Designing a minibinder against a rubrerythrin diiron-binding domain protein

The target is a rubrerythrin diiron-binding domain-containing protein from unclassified Bacillota.

Target sequence: MKQSIIVLFEELMQLEENFSTLYKNISILEGKFDMSIKNVSSVLSREELRHVEIYQKLIEDLKSKEPILIDVTLINDARGYLLMFKQNLNYTMLKSANEILVFALDLENKNGFILKQILELLLKDENENSKQLIAIFEELIIEEQKHALNLQKVIKY

Starting binder: SKKKKTKAEKIKEVQRAYEKRRREARERGEPDSEDDEILYRIEKPDIEQYPDGEDPVLRKWRKLRGQ

Predicted complex (target, then binder):
């Protein structure tokens, strides 16, 4: 049985929206954080919205044009990885700009790991549609790696 | 106040605000340079929606879909 890959992109987009909202809430919280923390959080929120916009454009294309059909077992396995990640998110301990940056780095690394797990599923699948998506997920992983590398350069330990 | 800003003017505004924040951080004795690249890149998303700034994922997607 096959299903459109759009469901997976919708869940990936929702994850990015959740991160944007988290950083936005930190950026506007009165009296809890100094201005440096608010500025970093505001910028991180906008970066996550850029990721949302990318997924949104993929989703709109899939709705308006030929769907990309993938084995439903592959999609369900990928969604299982995302569910486990969502269940383990916790932001209540963010009290400094450096802690926010470390949290952001952890999110980028975990997002990259999920994308790599999905890529492994695509690589093992013999479906031609899965092969077409390999280059897309490779590029998504490269972008996450760039963001993680940049964050590592800023973090003070 | 009723005139629309061009893309170039919006970019300059964001860059000036960013440079100001980094200058103030430097005056407080904080490290420079690499923060600028990360924060500047993050702060530009609305401005980079012109043709020359197409995201690499979207470029590969467009080629995949024959567009």
């Amino acid at each position: 049985m096959k299903q459109s890959i759009i469901v997976l992109f919708e869940e990936l987009m929702q994850l990015e929206e959740n991160f944007s909202t988290l950083y936005k809430n930190i950026s506007i919280l009165e009296g809890k954080f100094d201005m440096s923390i608010k500025n970093v959080s505001s910028v991180l929120s906008r970066e996550e919205l850029r990721h949302v916009e990318i997924y949104q454009k993929l989703i709109e294309d899939l709705k308006s044009k030929e769907p990309i059909l993938i084995d439903v077992t592959l999609i369900n396995d990928a969604r299982g990885y995302l569910l486990m990640f969502k269940q383990n998110l916790n932001y209540t301990m963010l009290k400094s700009a450096n802690e926010i940056l470390v949290f952001a780095l952890d999110l980028e690394n975990k997002n990259g790991f999920i994308l790599k797990q999905i890529l492994e599923l695509l690589l093992k699948d013999e479906n031609e549609n899965s092969k077409q998506l390999i280059a897309i997920f490779e590029e998504l992983i490269i972008e996450e790696q760039k963001h993680a590398l940049n964050l590592q350069k800023v973090i003070k330990y | 106040s009723k005139k629309k800003k061009t893309k170039a003017e919006k970019i300059k505004e964001v860059q000036r605000a960013y440079e100001k924040r980094r200058r103030e951080a430097r005056e407080r004795g904080e490290p420079d340079s690499e923060d600028d690249e990360i924060l500047y890149r993050i702060e530009k998303p609305d401005i980079e929606q012109y043709p020359d700034g197409e995201d690499p994922v979207l470029r590969k997607w467009r080629k995949l879909r024959g567009q």

All structures and binding outcomes here are computed predictions, and none has been measured.

1. What does K12→E do in the binder's first helix, where the lysine has no steady target contact? Predicted binding is essentially unchanged, and the starting design remains the template, the best design so far. The glutamate makes no lasting contact either, which probably explains why reversing the charge matters so little.

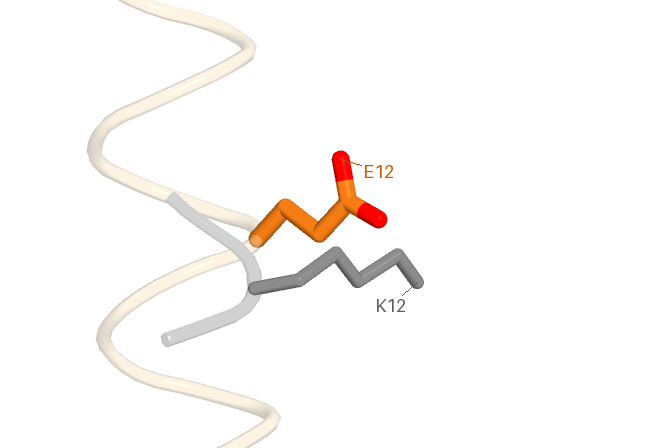
K12→E, with the old side chain gray and the new one orange; target residues, blue in these close-ups, are too distant to appear. Each close-up shows one of several predicted models, with close polar atoms joined by dashes; the text goes by what most predictions agree on, which may be fewer bonds.

2. What about E34→D/I38→D/L39→E in the second helix, where E34 is free, I38 rests on target V154 and L39 on target V43? Predicted affinity stays about level, so the template stands. None of the new residues holds a contact, but the binder shifts, bringing its Y40 against target N98 and K156 and its I42 against target L101, perhaps in compensation.

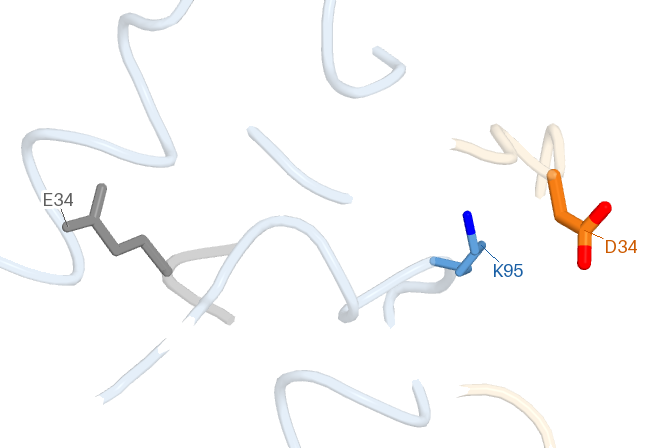
E34→D near target K95, with the old binder laid onto the new pose.

3. Can K10→R/P45→L/E48→Y matter when none of the old residues steadily touches the target? Predicted binding is far stronger, and this becomes the template. The binder repositions, placing L45 against target N150, D35 against target A97 and I38 against target N98. Leucine is the only new residue in contact, and removing proline may also steady the second helix, though neither effect is isolated.

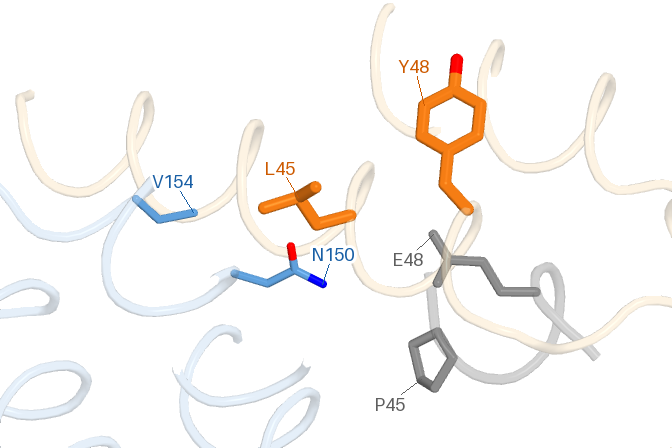
P45→L and E48→Y with target N150 and V154, the old binder laid onto the new pose.

4. What follows from W61→F in the third helix, where tryptophan lies against target F9, L58, D61, L62, I68 and I136 and hydrogen-bonds to that D61? The design is predicted to bind better and becomes the template. Phenylalanine gives up F9, I68 and the hydrogen bond but keeps the rest, while binder L58 now reaches target L58. The smaller ring may let the helix settle more comfortably into this largely hydrophobic patch.

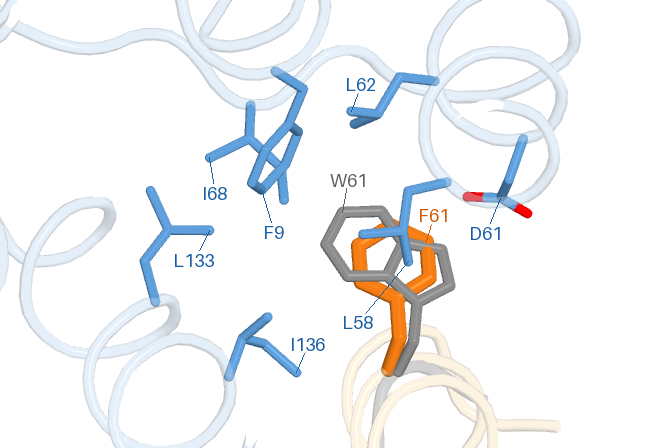
W61→F among target F9, L58, D61, L62, I68 and I136.

5. How does K12→E/E43→Q/F61→W fare, given that K12 is free, E43 grazes target V43 and F61 fills the hydrophobic patch? Predicted affinity is much lower, and the template stays. Q43 still only grazes, and tryptophan regains its old contacts, but binder D35 leaves target S96 and A97. Trials 1 and 4 make the larger ring a likely contributor.

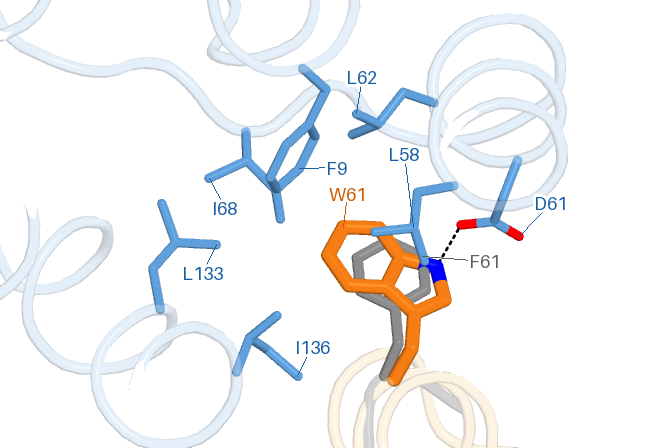
F61→W among target F9, L58, D61, L62, I68 and I136.

6. What happens with D36→N/K60→Y/L64→V, when D36 brushes target S36, K60 forms a salt bridge with target E139 and L64 touches target Q132? Predicted binding is far weaker, and the variant is dropped. It has no reliable placement on the target. Tyrosine cannot form the salt bridge and valine suits helices less well than leucine, but the cause is unresolved.

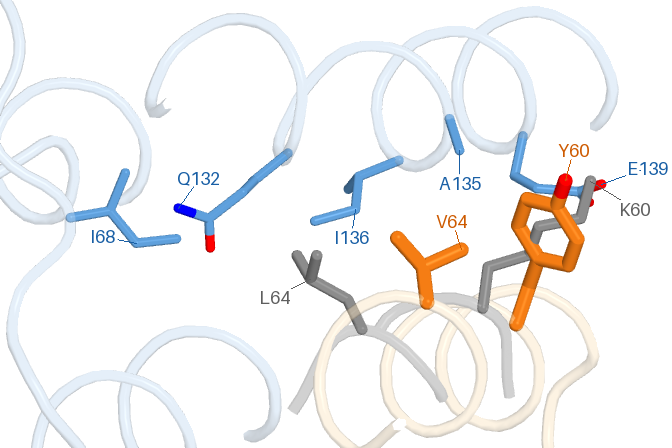
K60→Y and L64→V near target Q132, A135, I136 and E139.

7. Where does L39→S/Q49→S/P56→E lead, with L39 against target N39 and V40, Q49 hydrogen-bonded to target E47 and N150, and P56 against target E139 and E143? This variant is predicted to bind worse, so the template holds. S39 hydrogen-bonds to target N39 but leaves V40, and S49 bonds only to N150. E56 sits beside the target's negative E139, where repulsion may add to the cost.

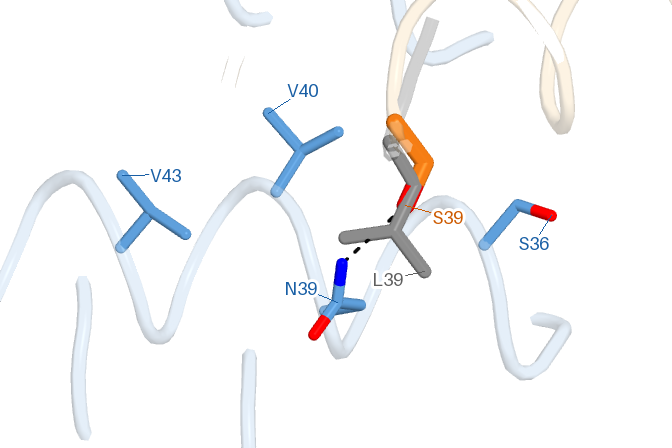
L39→S with target S36, N39, V40 and V43.

8. What comes of E34→Q/D46→W/L64→Q, when E34 touches target K156, D46 lies against target V43 and E47 while pairing with R50, and L64 meets target Q132? Predicted affinity falls sharply, and the mutations are discarded. Q34 hardly reaches K156, Q64 hydrogen-bonds to the Q132 backbone, and W46 lies against target E47, N150 and L151. Losing the R50 salt bridge and binder Q49's bond to E47 may outweigh the new contacts.

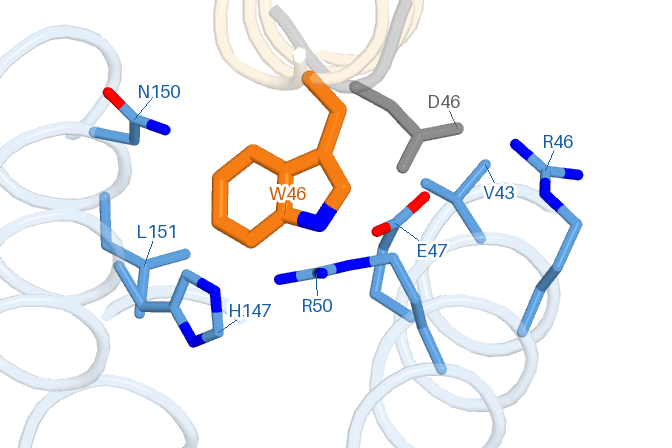
D46→W with target V43, E47, R50, N150 and L151.

9. What is the effect of E37→Q/E43→Q/L45→F, where E37 pairs with target K156, E43 skims target V43 and L45 rests on target N150 and V154? The design is predicted to bind much worse and is set aside. Q37 loses the salt bridge, while Q43 and F45 keep the same neighbors. Binder D35 and Q49 also lose hydrogen bonds, so the missing charge, the bulkier ring or both may unsettle the helix.

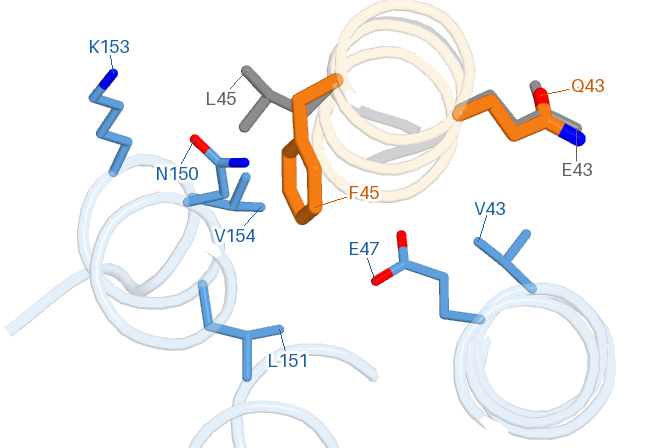
L45→F and E43→Q with target V43, E47, N150 and V154.

10. How does E43→Q/Y48→E/Y50→L compare, with E43 skimming target V43, Y48 free and Y50, in a loop, leaning on target R50? Predicted affinity is higher, making this the template. L50 still leans on R50, Q43 and E48 add no contacts, and binder D36 gains a hydrogen bond to target S36. These small differences do not clearly explain the gain, though Y48 appears dispensable.

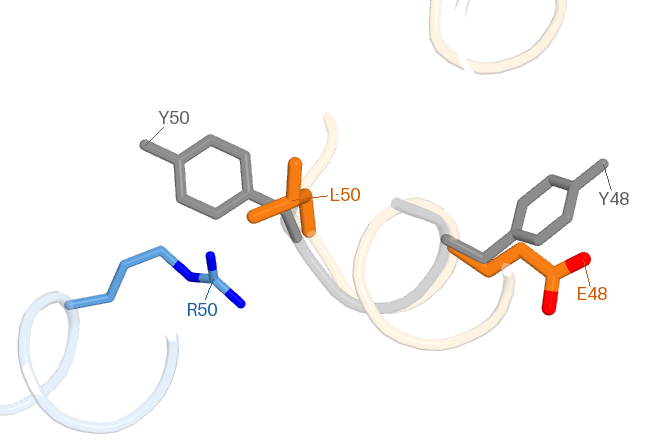
Y50→L and Y48→E, with target R50.

11. What does Q49→R/L50→Y/R65→D bring, when Q49 bonds to target E47 and N150, L50 touches target R50, and R65 pairs with target D61 and bonds to the D61 and E66 backbone? Predicted binding is much weaker, leaving the template in place. R49 gains a salt bridge to E47, and Y50 keeps its neighbor. D65, however, puts a negative charge beside target D61, and binder K60 loses its salt bridge, so the third helix probably loosens.

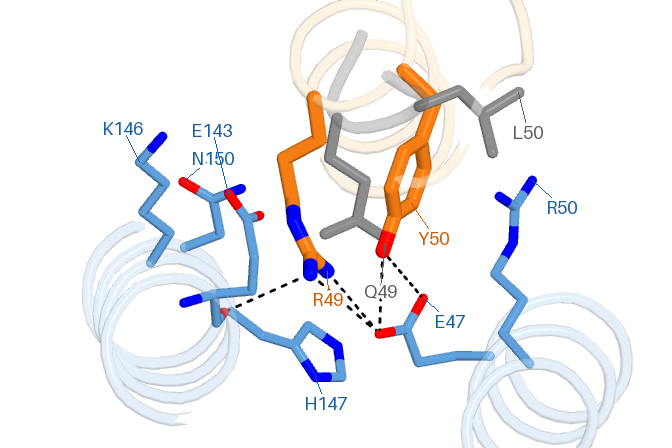
Q49→R and L50→Y with target E47, R50, H147 and N150.

12. What about L39→P/R41→Y/D55→G, where L39 touches target N39 and V40, R41 touches target V154 and bonds to the K153 backbone, and D55, in a loop, touches target I54? Predicted affinity is far lower, and the template stays. P39 keeps its neighbors and adds target S36, Y41 loses the hydrogen bond, and G55 leaves I54. Proline may distort the helix, which would fit binder D35 letting go of target A97.

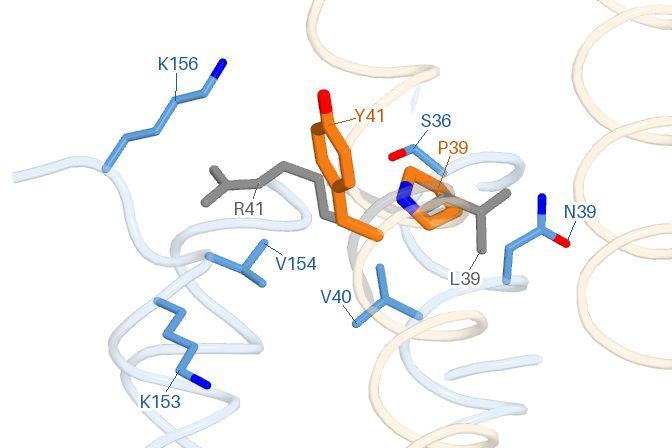
L39→P and R41→Y with target S36, N39, V40, K153, V154 and K156.

13. How does L39→S/D46→E/P56→N turn out, with L39 on target N39 and V40, D46 paired with target R46 and R50, and P56 on target E139 and E143? Predicted binding is weaker, so nothing carries forward. E46 keeps both salt bridges, but S39 touches only target S36 and N56 only E139. As in trial 7, reduced packing at 39 and 56 is a plausible cause.

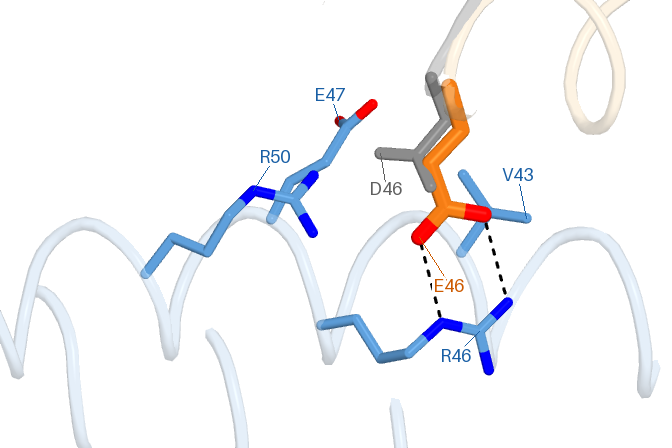
D46→E with target V43, R46, E47 and R50.

14. What does D46→Y do alone, given that aspartate pairs with the target's R46 and R50 but also sits near its negative E47? The design is predicted to bind worse and is not kept. Tyrosine spreads across target V43, L44, E47, H147 and N150, but the arginine salt bridges vanish, as does binder Q49's bond to E47. Charge pairing seems more valuable here than broad contact.

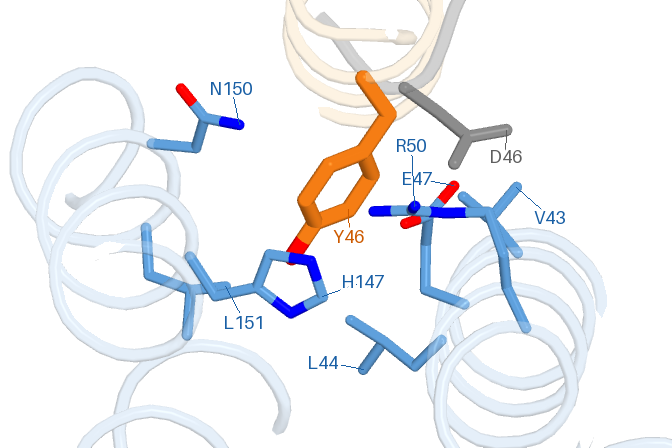
D46→Y with target V43, L44, E47, R50, H147 and N150.

15. And R41→E, where arginine bonds to the target's K153 backbone and touches V154, close to the positive K156? Predicted affinity hardly moves, and the template is retained. Glutamate keeps only the V154 contact. Relief of the repulsion from K156 may offset the lost hydrogen bond.

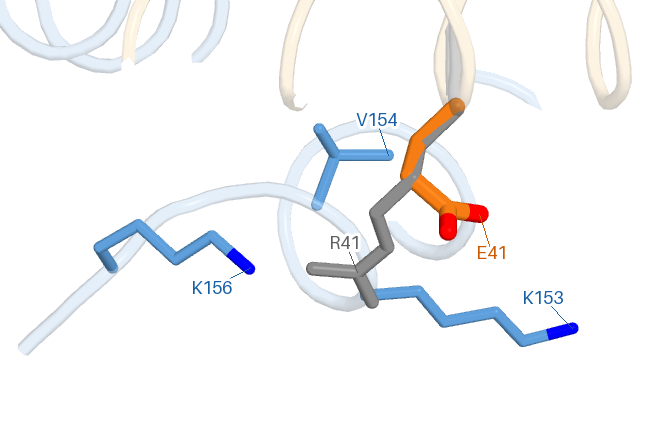
R41→E with target K153, V154 and K156.

16. What results from I38→F/L39→T/P56→Y, with I38 nestled among target A97, N98, L101 and V154, L39 on target N39 and V40, and P56 on target E139 and E143? Predicted binding drops steeply, so the template stands. F38 trades N98 and V154 for V40, T39 only brushes N39, and Y56 has no steady contact. Binder D35 also leaves A97, suggesting a poorer fit in both helices.

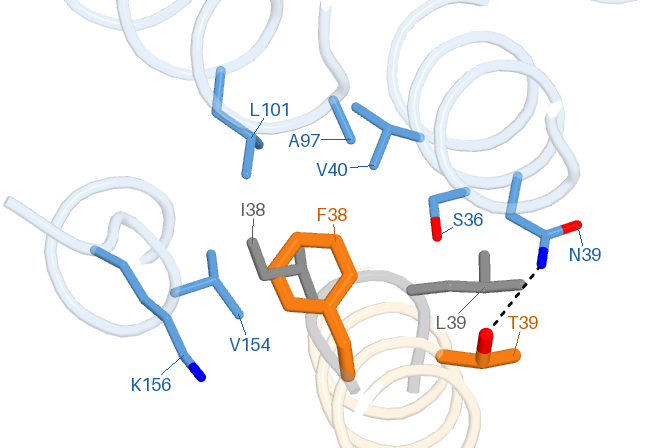
I38→F and L39→T with target N39, V40, A97, L101 and V154.

17. What happens with D36→E/F61→E/L64→V, when D36 bonds to target S36, F61 occupies the hydrophobic patch and L64 touches target Q132? This variant is predicted to bind far worse and is dropped. No dependable binding position emerges. A negative charge would be ill suited to the patch's leucines and nearby target D61, though L64→V also featured in trial 6 and may contribute.

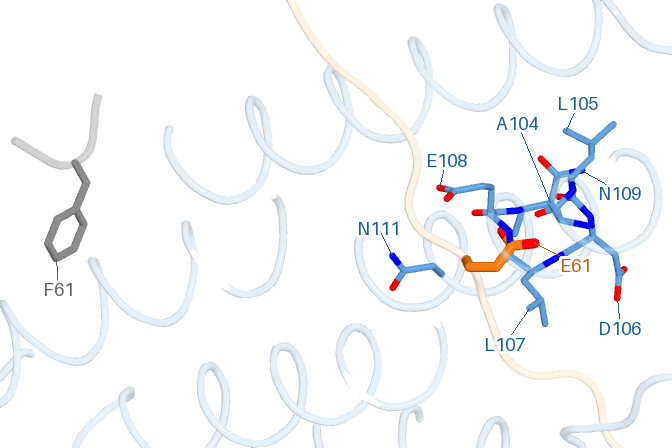
F61→E, with the variant laid onto the earlier design's pose and target residues including A104, L105 and E108 drawn.

18. What does L58→K do in the third helix, where leucine lies against target I54, K57 and L58? Predicted affinity is much lower, and the template is unchanged. This mutation alone leaves the binder without a reliable placement. Lysine probably brings charge into a hydrophobic contact, next to the target's own positive K57.

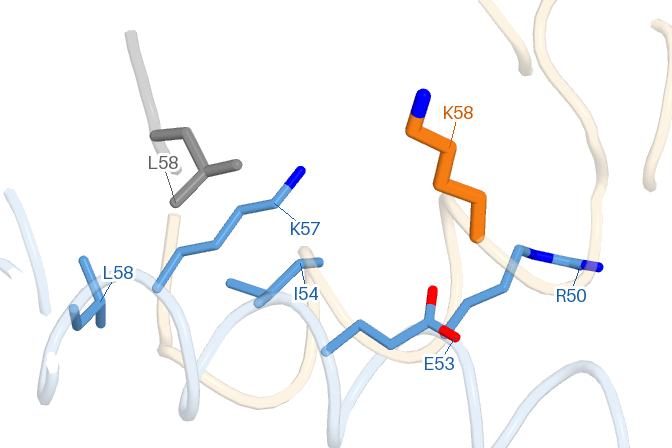
L58→K near target R50, E53, I54, K57 and L58.

The best design is the template from trial 10. It carries K10→R/E43→Q/P45→L/Y50→L/W61→F and is predicted to bind far better than the starting binder.

Final binder: SKKKKTKAERIKEVQRAYEKRRREARERGEPDSEDDEILYRIQKLDIEQLPDGEDPVLRKFRKLRGQ

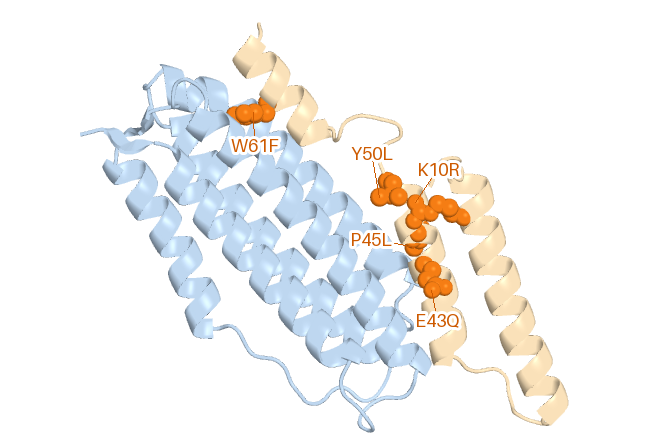
The final complex, with the target pale blue, the binder pale orange and side chains that differ from the start as orange spheres.

The predictions favor a hydrophobic face on the binder's third helix, with V57, L58 and F61 covering target I54, L58, L62, I136 and L140. Single mutations support leucine over lysine at 58 and phenylalanine over tryptophan at 61. They also support aspartate over tyrosine at 46, facing target R46 and R50.

Evidence from combined mutations is less certain. It favors aliphatic side chains at binder positions 38, 39, 45 and 64, proline at 56, and Q49 bonding to target E47 and N150. It also favors binder E37, K60 and R65 opposite target K156, E139 and D61, respectively. Positions 12 and 41 tolerate charge reversal. The predictions argue for keeping charge out of the hydrophobic patch, keeping acidic side chains away from target D61 and E139, and avoiding larger rings chosen merely to touch more of the target.